The target was a helix-turn-helix domain-containing protein from Actinomycetes.

Target sequence, possibly a single domain: MPKRFIQLADVAEILDISAAQAYALVRSGELPAIKVGGRGQWRVETSELEDYIQRMYTETRDFVAKHPFGQTDAEG

Starting antibody Fv, with heavy and light chains each numbered sequentially: VH: QVQLVQSGAEVKKPGASVKVSCKAFGYTFTKYMIHWVRQAPGQGLEWVGWIIIKIDLTNYAQKFQGRVTMTRDTSISTAYMELSRLRSDDTAVYYCARAPIPRPELDIWGQGTMVTVSS VL: DIQMTQSPSSVSASVGDRVTIACRASESVNFNLNWYQQRPGKAPQLLIYAADILASGVPSRFSGSGSGTDFTLTINSLQPEDFATYYCQQASFLTSTFGGGTKLEIK

Predicted complex (target, then binder):
Amino acid sequence: MPKRFIQLADVAEILDISAAQAYALVRSGELPAIKVGGRGQWRVETSELEDYIQRMYTETRDFVAKHPFGQTDAEG
Amino acid sequence: QVQLVQSGAEVKKPGASVKVSCKAFGYTFTKYMIHWVRQAPGQGLEWVGWIIIKIDLTNYAQKFQGRVTMTRDTSISTAYMELSRLRSDDTAVYYCARAPIPRPELDIWGQGTMVTVSS
Amino acid sequence: DIQMTQSPSSVSASVGDRVTIACRASESVNFNLNWYQQRPGKAPQLLIYAADILASGVPSRFSGSGSGTDFTLTINSLQPEDFATYYCQQASFLTSTFGGGTKLEIK
């Protein structure tokens, strides 16, 4: 059963964030979404969630590169 | 110990279906996703698709769209992959593998299930 | 679909050697590149994720590098247990593609 669009509750579960945080992402436009139906229920395209996840990984990697810890993780 | 244990080998005729099971031990099954990956004899790895266990969300490789269904039963910590309209080039070892959400790395693998499709 | 090309398809080397395996994506995958080791008759095992992060329990002689389209796996000071086939995988949240594999034979 393919789902091209998912609900904000699913976004919150996938990202492990609160419902309020998920709402803030779509309301701000940081996570592109559409509103459907008479009460304007939010829907997020899975490709848009993918793009959001990739942006967050890139930002985190950039942050870590600029603020390295002074330890070697590869040696046991 | 964290592990995935798969159902036993299957022999099928062309046109049949097969359903492989993958039982999870030692971790919270609903906190992860399960990927399915196959390997034809002497060949490389081929991604089939994934399921996010908690929300029952699936995504399949285009090649398998319309022939594969991934499901789960959270009461017994078990994921399933069903492949229909089998043909000889579906002969492969089918692996289930766990990935954290939303990370795509496959950190725990099942032992594999050989599916042989022969006339 | 993103195509992943590994080279070489096989390589022979001696214990103690340094071995480098290449993986190329048909389009940028940023750092979404994982490496797996598969010993004969066994399931694959995760070695490296996010291009250069060692998975838990993986010996430090393994390292990954690259971003975008060109990636390498390096094994320093090759050991007898490193005889295996190595696969790269581009893996995003939605989709995944494996390379064709590189068989490493120990002389």
């Amino acid at each position: 059963m393919p789902k091209r669009f998912i609900q904000l509750a699913d976004v919150a579960e996938i990202l492990d964030i609160s419902a309020a945080q998920a709402y803030a992402l779509v309301r701000s436009g940081e996570l592109p979404a559409i509103k459907v139906g008479g009460r304007g229920q939010w829907r997020v395209e899975t490709s848009e969630l993918e793009d959001y996840i990739q942006r967050m990984y890139t930002e985190t990697r950039d942050f870590v590169a600029k603020h390295p810890f002074g330890q070697t993780d590869a040696e046991g | 110990q964290v592990q995935l244990v798969q159902s036993g080998a299957e022999v099928k005729k062309p046109g049949a279906s097969v359903k492989v099971s993958c039982k999870a031990f030692g971790y919270t099954f609903t906190k992860y996703m399960i990927h399915w990956v196959r390997q034809a004899p002497g060949q490389g790895l081929e991604w089939v698709g994934w399921i996010i266990i908690k929300i029952d969300l699936t995504n399949y490789a285009q090649k398998f769209q319309g022939r594969v269904t991934m499901t789960r039963d959270t009461s017994i910590s078990t994921a399933y992959m069903e492949l229909s309209r089998l043909r000889s080039d579906d002969t492969a070892v089918y692996y289930c593998a766990r990935a954290p959400i939303p990370r795509p790395e496959l950190d725990i693998w099942g032992q594999g299930t050989m599916v042989t499709v022969s006339s | 679909d993103i195509q992943m090309t590994q080279s070489p398809s096989s390589v022979s080397a001696s214990v103690g050697d340094r071995v480098t395996i290449a993986c190329r994506a048909s389009e940028s995958v940023n750092f979404n590149l994982n490496w797996y080791q598969q010993r004969p008759g066994k399931a694959p095992q995760l070695l490296i994720y996010a291009a250069d992060i060692l998975a838990s329990g993986v010996p430090s002689r393994f390292s990954g590098s690259g971003s975008g389209t060109d990636f390498t796996l390096t094994i320093n000071s090759l050991q007898p247990e490193d005889f295996a086939t190595y696969y790269c995988q581009q893996a995003s949240f939605l989709t995944s593609t494996f390379g064709g594999g590189t068989k490493l034979e120990i002389k």

Nothing was measured in a lab: a model predicted the structures, and each effect was judged from its interface score.

## Trial 1: light 94

The first swap was light L94->D in CDR-L3. The leucine rested against target T46 and E50 and made a backbone hydrogen bond to E50. The result was a large predicted loss, and the starting design remained the parent sequence. The model could not place the variant reliably, perhaps because aspartate removed packing and brought a negative charge next to target E50.

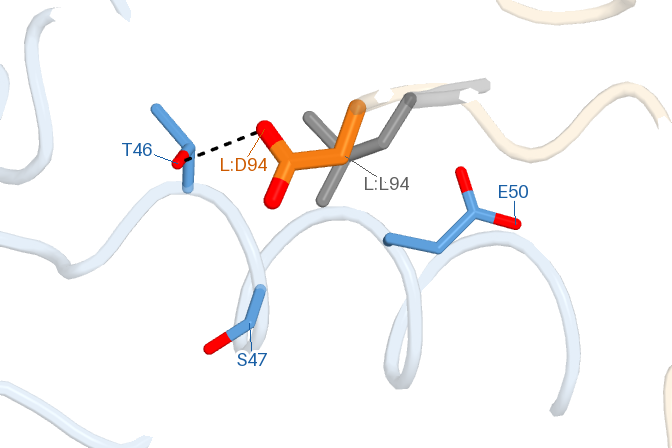
Light L94->D, with the old side chain in gray, the new one in orange, and target T46, S47 and E50 in blue. Here and below, any dashes link polar atoms that lie close in one sampled model; the description keeps to bonds found in a majority of the models.

## Trial 2: heavy 57 and 105, light 92

Heavy L57->M, heavy E105->A and light S92->M came together. Heavy L57 lay against target K3 and I6, heavy E105 had no lasting contact, and light S92 hydrogen-bonded to target E50. The set was computed to be favorable and became the parent sequence. Heavy M57 touched target I6, heavy A105 stayed unengaged, and light M92 packed against target E50 and Q54, while light F93 lost target L49. Broader packing at light 92 may have helped, but no swap was isolated.

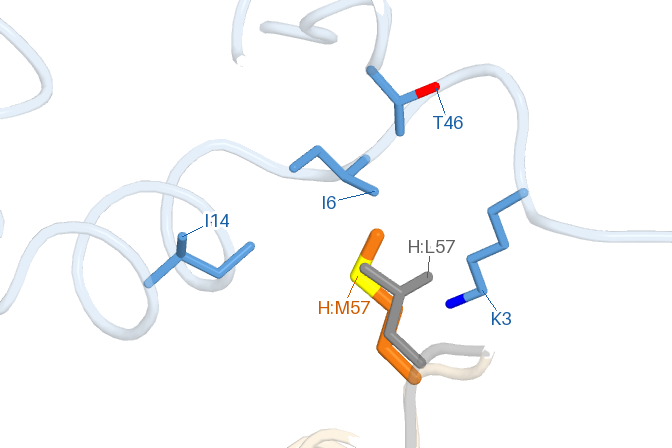
Heavy L57->M with target K3, I6, I14 and T46.

## Trial 3: heavy 58

Heavy T58->I changed a CDR-H2 residue that only grazed target P2. Predicted binding was about the same, and the swap was not kept. Isoleucine made the same glancing contact, which probably explained the tolerance. Elsewhere, light A50 gained a backbone hydrogen bond to target R61.

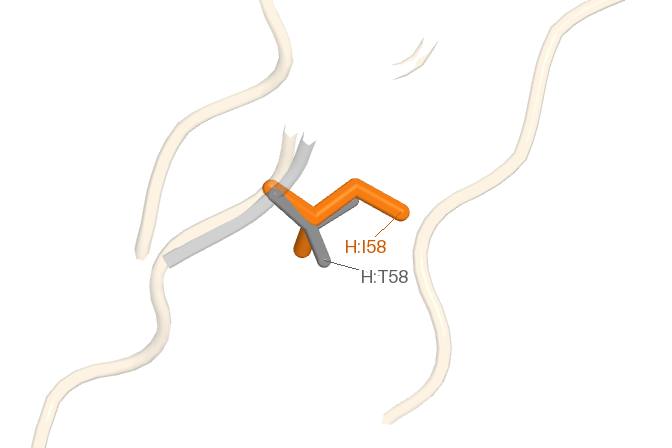
Heavy T58->I, with no target residue near enough to draw.

## Trial 4: light 53

Light I53->R replaced a CDR-L2 residue with no consistent target contact. The variant was about level by the score, so the parent sequence stood. The arginine sat near the like charge of target R61, apparently at little cost.

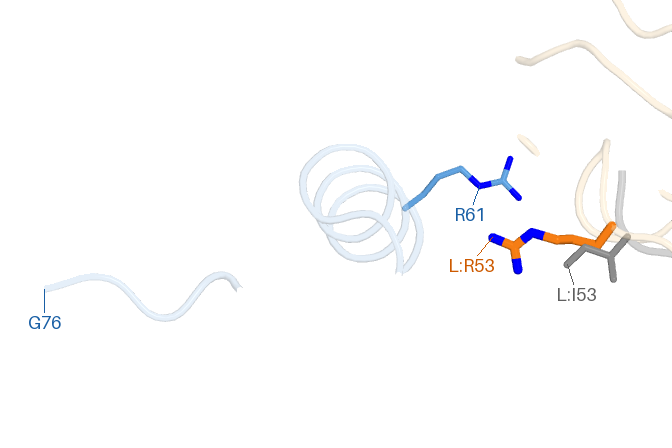
Light I53->R with target R61 and G76.

## Trial 5: heavy 59 and 103, light 32

The swaps were heavy N59->S, heavy R103->F and light N32->G. The two heavy residues had touched target P2 and Y57, respectively, and light N32 had hydrogen-bonded to target Q54. The combination was predicted to impair binding and was dropped. In a shifted pose, heavy F103 reached target I53, Y57, F63 and V64, while light G32 only brushed target Y57. The added hydrophobic contact may not have repaid the lost hydrogen bond.

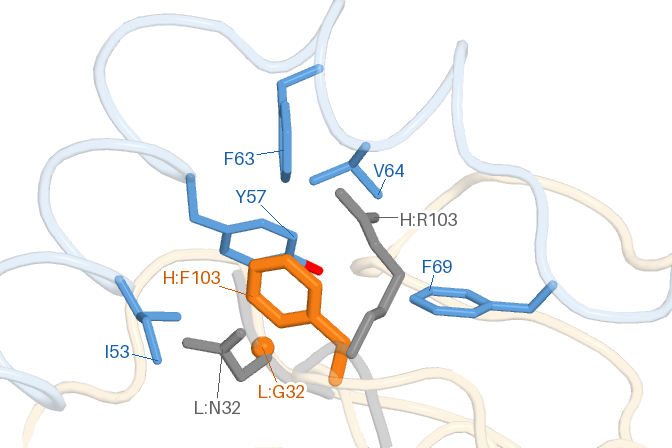
Heavy R103->F and light N32->G with target I53, Y57, F63 and V64, the old binder overlaid on the new pose.

## Trial 6: heavy 55, light 30 and 53

Heavy I55->L was joined by light N30->E and light I53->L. Heavy I55 sat against target D10, E13 and I14, light N30 hydrogen-bonded to target Q54 and T58, and light I53 had no regular partner. This variant was inferior by the score and was set aside. Heavy L55 kept the same neighbors, but light E30 bonded only to target T58. Altered side-chain branching or the missing bond may have outweighed contacts gained elsewhere, including one between heavy M57 and target D10.

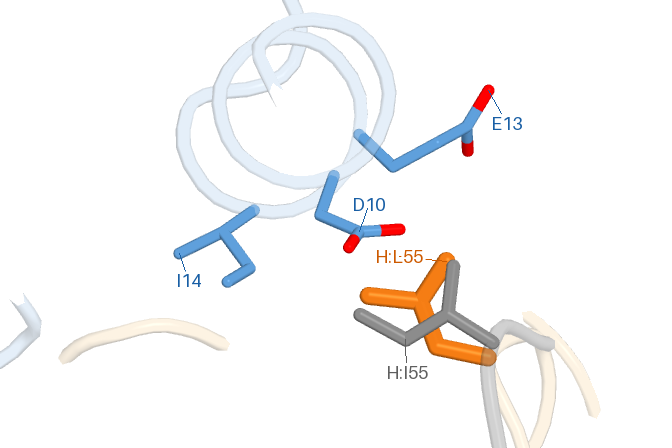
Heavy I55->L with target D10, E13 and I14.

## Trial 7: heavy 33, 58 and 102

This trial combined heavy M33->S, T58->I and P102->K. The methionine had no stable contact, the threonine skimmed target P2, and the CDR-H3 proline leaned on target I53. The outcome was a predicted gain, and all three swaps entered the parent sequence. Heavy K102 lay against target L15 and Y57, and light F93 gained packing with target L49 and E50. Lysine's long carbon chain plausibly suited this nonpolar surface, though heavy S33, still out of contact, could have helped indirectly.

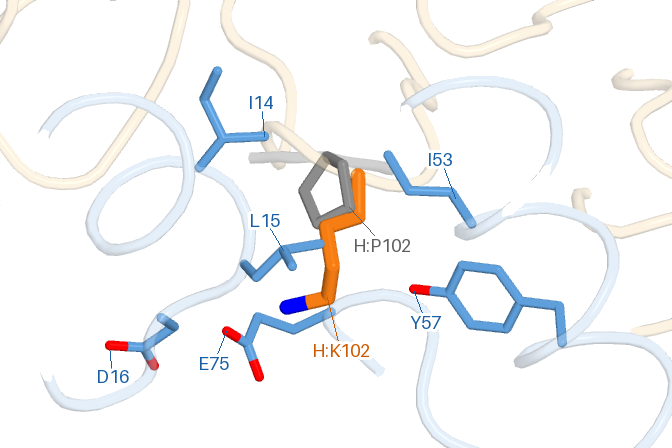
Heavy P102->K with target I14, L15, D16, I53 and Y57.

## Trial 8: heavy 55

Heavy I55->H replaced the CDR-H2 isoleucine nestled against target D10, E13 and I14. By the model, the variant was far less likely to bind, and it was discarded. No dependable pose emerged. A flat, polar ring probably fitted this helix face poorly compared with a compact aliphatic side chain.

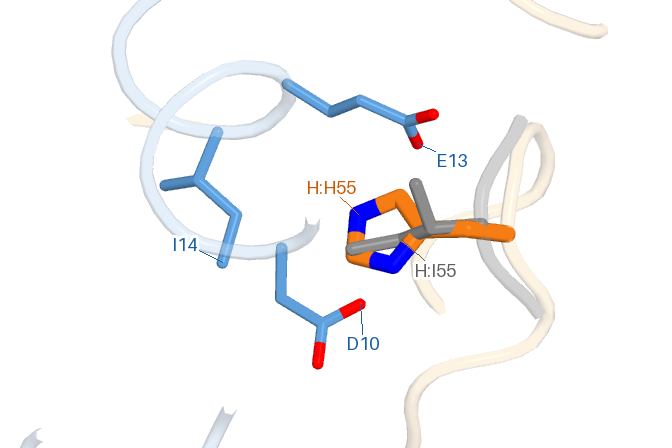
Heavy I55->H with target D10, E13 and I14.

## Trial 9: heavy 102, light 53 and 92

Two reversions, heavy K102->P and light M92->S, accompanied light I53->R. The lysine had contacted target L15 and Y57, the methionine target E50 and Q54, and the isoleucine nothing steadily. The set was computed to be unfavorable and was not carried forward. Proline returned to target I53, serine bonded to target E50 again, and heavy M57 lost target I14. Since the arginine, again near target R61, had been neutral earlier, the reversions were the likelier cause.

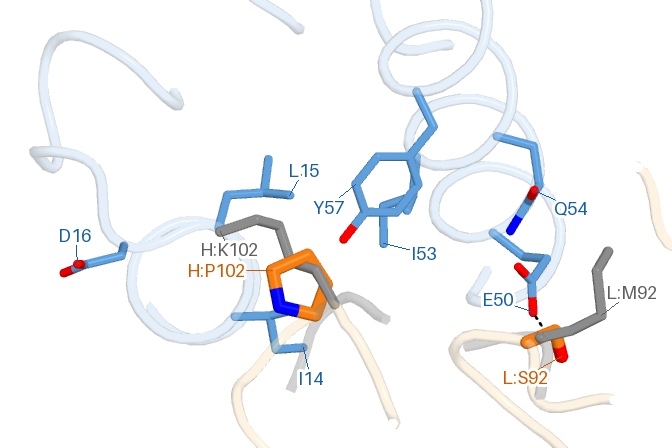
Heavy K102->P and light M92->S with target L15, E50, I53, Q54 and Y57.

## Trial 10: light 92

Light M92->I altered the CDR-L3 residue spanning target E50 and Q54. The model saw essentially no change, and methionine stayed. Isoleucine reached only target E50, and heavy M57 lost its contact with target I14. Nonpolar packing against target E50 therefore seemed sufficient at light 92.

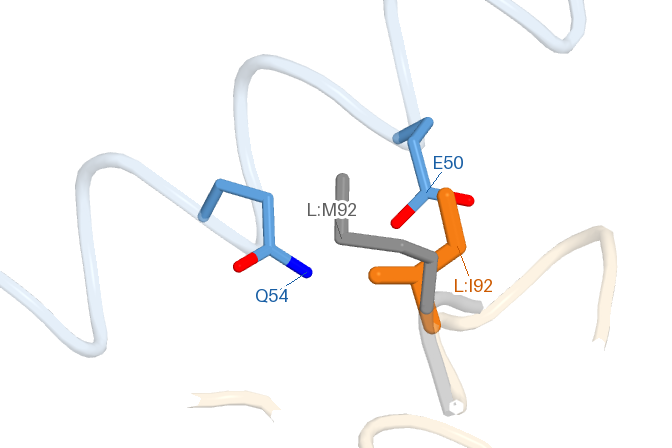
Light M92->I with target E50 and Q54.

## Trial 11: heavy 101, light 31 and 93

Heavy I101->Y, light F31->P and light F93->Y were tried together. Heavy I101 touched target I14, light F31 met target Y57 and R61, and light F93 sat among target I14, L49, E50 and I53. The variant was far inferior by the score and was rejected. Its pose was too uncertain to interpret. The tyrosines may have crowded the hydrophobic patch around target I14, or proline may have distorted CDR-L1.

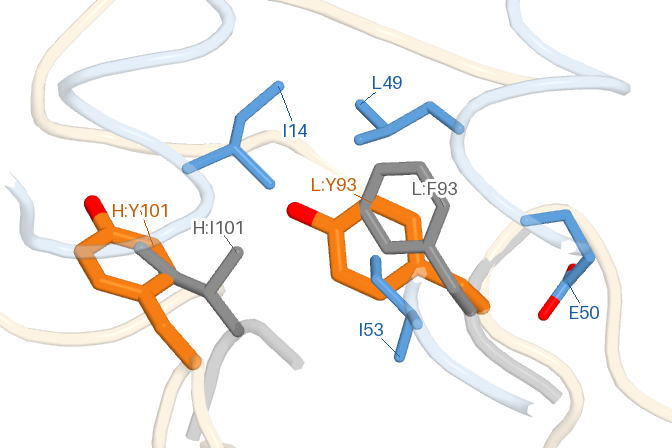
Light F93->Y and heavy I101->Y, overlaid on the earlier pose, with target I14, L49, E50 and I53.

## Trial 12: light 32, 50 and 94

Each light-chain CDR received a swap: N32->Y, A50->Y and L94->K. The asparagine had hydrogen-bonded to target Q54, the alanine's backbone had bonded to target R61, and the leucine had covered target T46 and E50. A predicted loss followed, leaving the parent sequence in place. The antibody docked differently, with light Y32 on target Y57, light Y50 on target V64, and light K94 salt-bridged to target D51. These contacts apparently did not make up for the original arrangement.

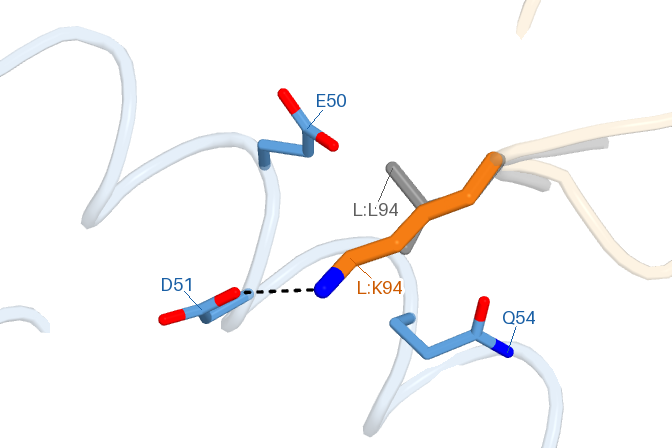
Light L94->K with target E50, D51 and Q54, the old binder overlaid on the new pose.

## Trial 13: heavy 54, light 52 and 53

The swaps were heavy K54->E, light D52->F and light I53->L. Heavy K54 formed a salt bridge with target E13 and light D52 another with target R61, while light I53 was unengaged. Together they were predicted to impair binding severely, and none was kept. The model settled on no clear pose. Removing both bridges, while placing an acid opposite target E13, was the likely reason.

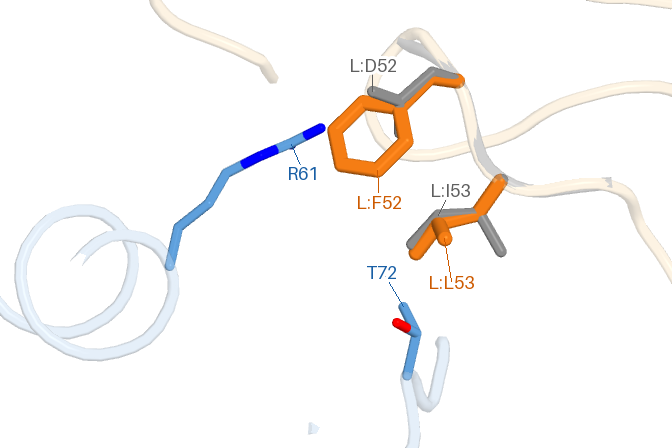
Light D52->F and I53->L, overlaid on the earlier pose, with target R61 and T72.

## Trial 14: heavy 102 and 103, light 94

Heavy K102->L and R103->E came with light L94->S. The lysine had rested on target L15 and Y57, the arginine on target Y57, and the leucine on target T46 and E50. This design was less likely to bind, by the model, and was dropped. Heavy L102 packed against target L15 and I53, but heavy E103 scarcely reached target Y57. Light S94 added a hydrogen bond to target E50, yet neither it nor light F93 packed there any longer. Lost packing may have outweighed the new polar contacts.

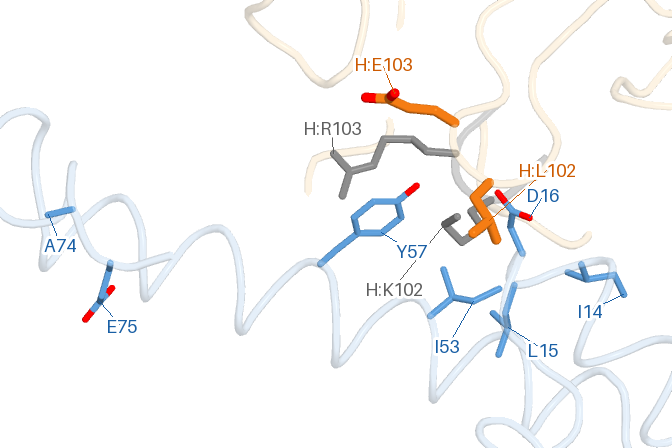
Heavy K102->L and R103->E with target L15, D16, I53 and Y57.

## Trial 15: heavy 100

Heavy P100->G replaced a CDR-H3 proline that had no persistent target contact. The swap was predicted to improve binding and joined the parent sequence. Glycine made no steady contact either, but heavy M57 now packed against target R4, and the heavy I58 backbone hydrogen-bonded to that residue. Local contacts did not explain the gain; a more flexible loop may have let the heavy chain settle better.

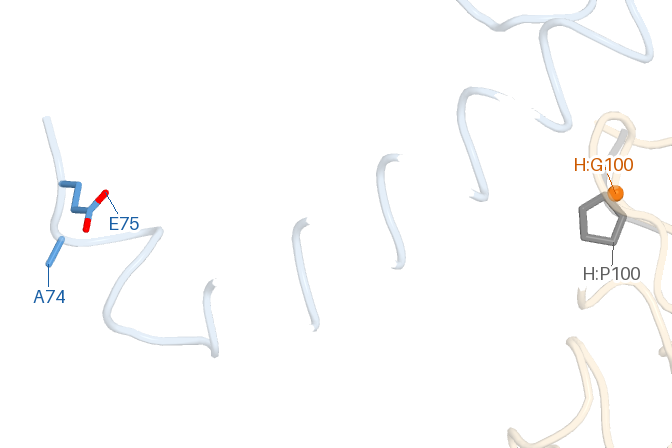
Heavy P100->G with target A74 and E75.

## Trial 16: heavy 57, light 31 and 92

Heavy M57->F, light F31->W and light M92->R each enlarged a side chain. Heavy M57 had touched target R4, I6 and I14, light F31 target R61, and light M92 target E50 and Q54. The set was computed to be strongly unfavorable and was discarded. Heavy F57 kept target I6 but traded R4 and I14 for T46. Both light residues retained their partners, and the arginine added a salt bridge to target E50. A rigid ring at heavy 57 may have fitted poorly, though its effect was not isolated.

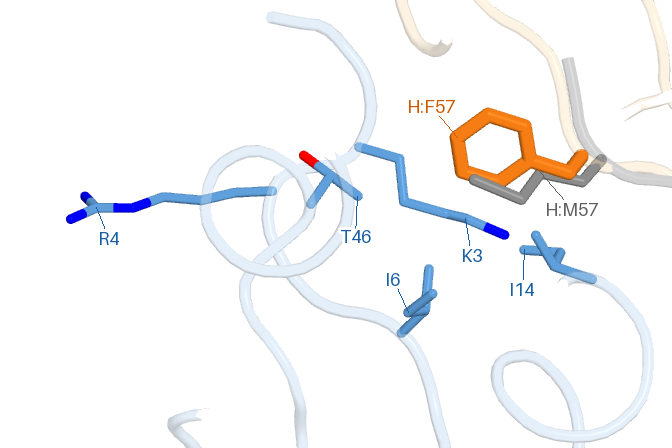
Heavy M57->F with target R4, I6, I14 and T46.

## Trial 17: heavy 54 and 103, light 32

This trial made heavy K54->L, heavy R103->G and light N32->Y. The lysine had paired with target E13, the arginine had lain on target Y57 near R61, and the asparagine had bonded to target Q54. The predicted loss was large, so the parent sequence was retained. No trustworthy pose was found. Giving up a salt bridge, packing and a hydrogen bond at once probably cost too much.

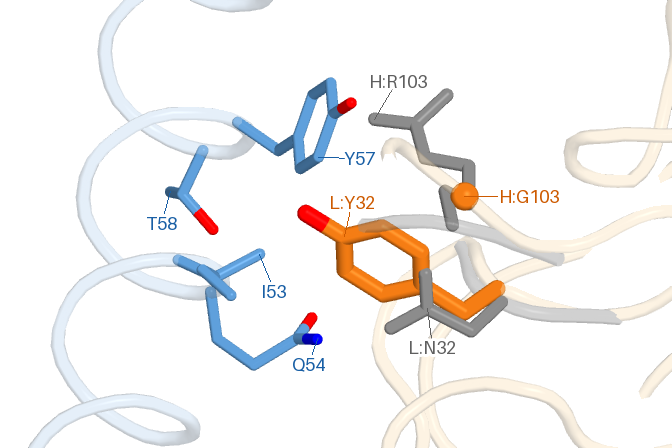
Light N32->Y and heavy R103->G, overlaid on the earlier pose, with target I53, Q54, Y57 and T58.

## Trial 18: heavy 54 and 103, light 93

Heavy K54->Y and R103->L were combined with light F93->Y. The old residues had engaged target E13, target Y57 and the target patch of I14, L49, E50 and I53, respectively. The model rated the variant much less likely to bind, and it was not adopted. Its placement was unresolved. The missing salt bridge and a hydroxyl in a largely nonpolar site were both plausible causes.

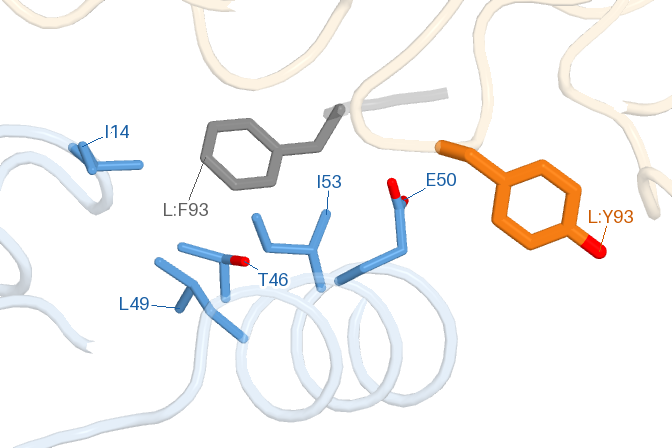
Light F93->Y, overlaid on the earlier pose, with target I14, T46, L49, E50 and I53.

## The final design and what the predictions favored

The best design came from trial 15 and was far superior to the start by the score, with a confidently modelled interface. It carried heavy M33->S, L57->M, T58->I, P100->G, P102->K and E105->A, plus light S92->M.

Final sequence: VH: QVQLVQSGAEVKKPGASVKVSCKAFGYTFTKYSIHWVRQAPGQGLEWVGWIIIKIDMINYAQKFQGRVTMTRDTSISTAYMELSRLRSDDTAVYYCARAGIKRPALDIWGQGTMVTVSS VL: DIQMTQSPSSVSASVGDRVTIACRASESVNFNLNWYQQRPGKAPQLLIYAADILASGVPSRFSGSGSGTDFTLTINSLQPEDFATYYCQQAMFLTSTFGGGTKLEIK

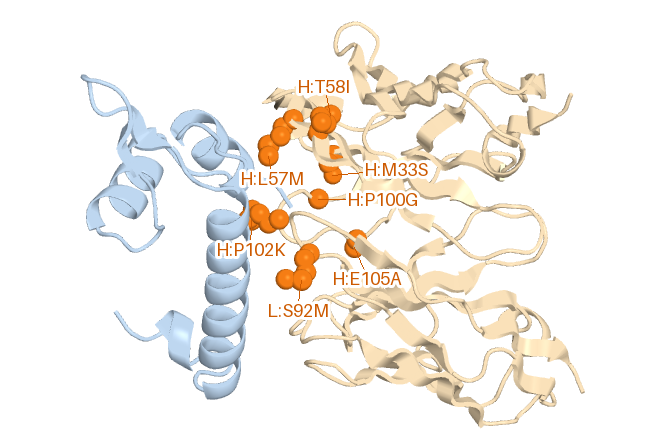
The whole final complex, with the target in pale blue, the binder in pale orange, and side chains that differ from the start as orange spheres.

The predictions favored a hydrophobic center around target I14, covered by heavy I52, I55, M57 and I101 and light F93. Beside it, they preferred nonpolar packing even against the acidic target E50, with leucine at light 94 and methionine or isoleucine at light 92. Polar partners flanked this center: heavy K54 for target E13, light D52 for target R61, and light N30 and N32 for target Q54. In CDR-H3, glycine was favored at heavy 100, with the long chains of heavy K102 and R103 lying on target Y57.

The clearest things to avoid were aspartate at light 94 and histidine at heavy 55, each a large predicted loss alone. Combined swaps also argued, less directly, against removing the salt bridges, replacing light N32 or heavy R103, and putting tyrosine at light 93 or phenylalanine at heavy 57.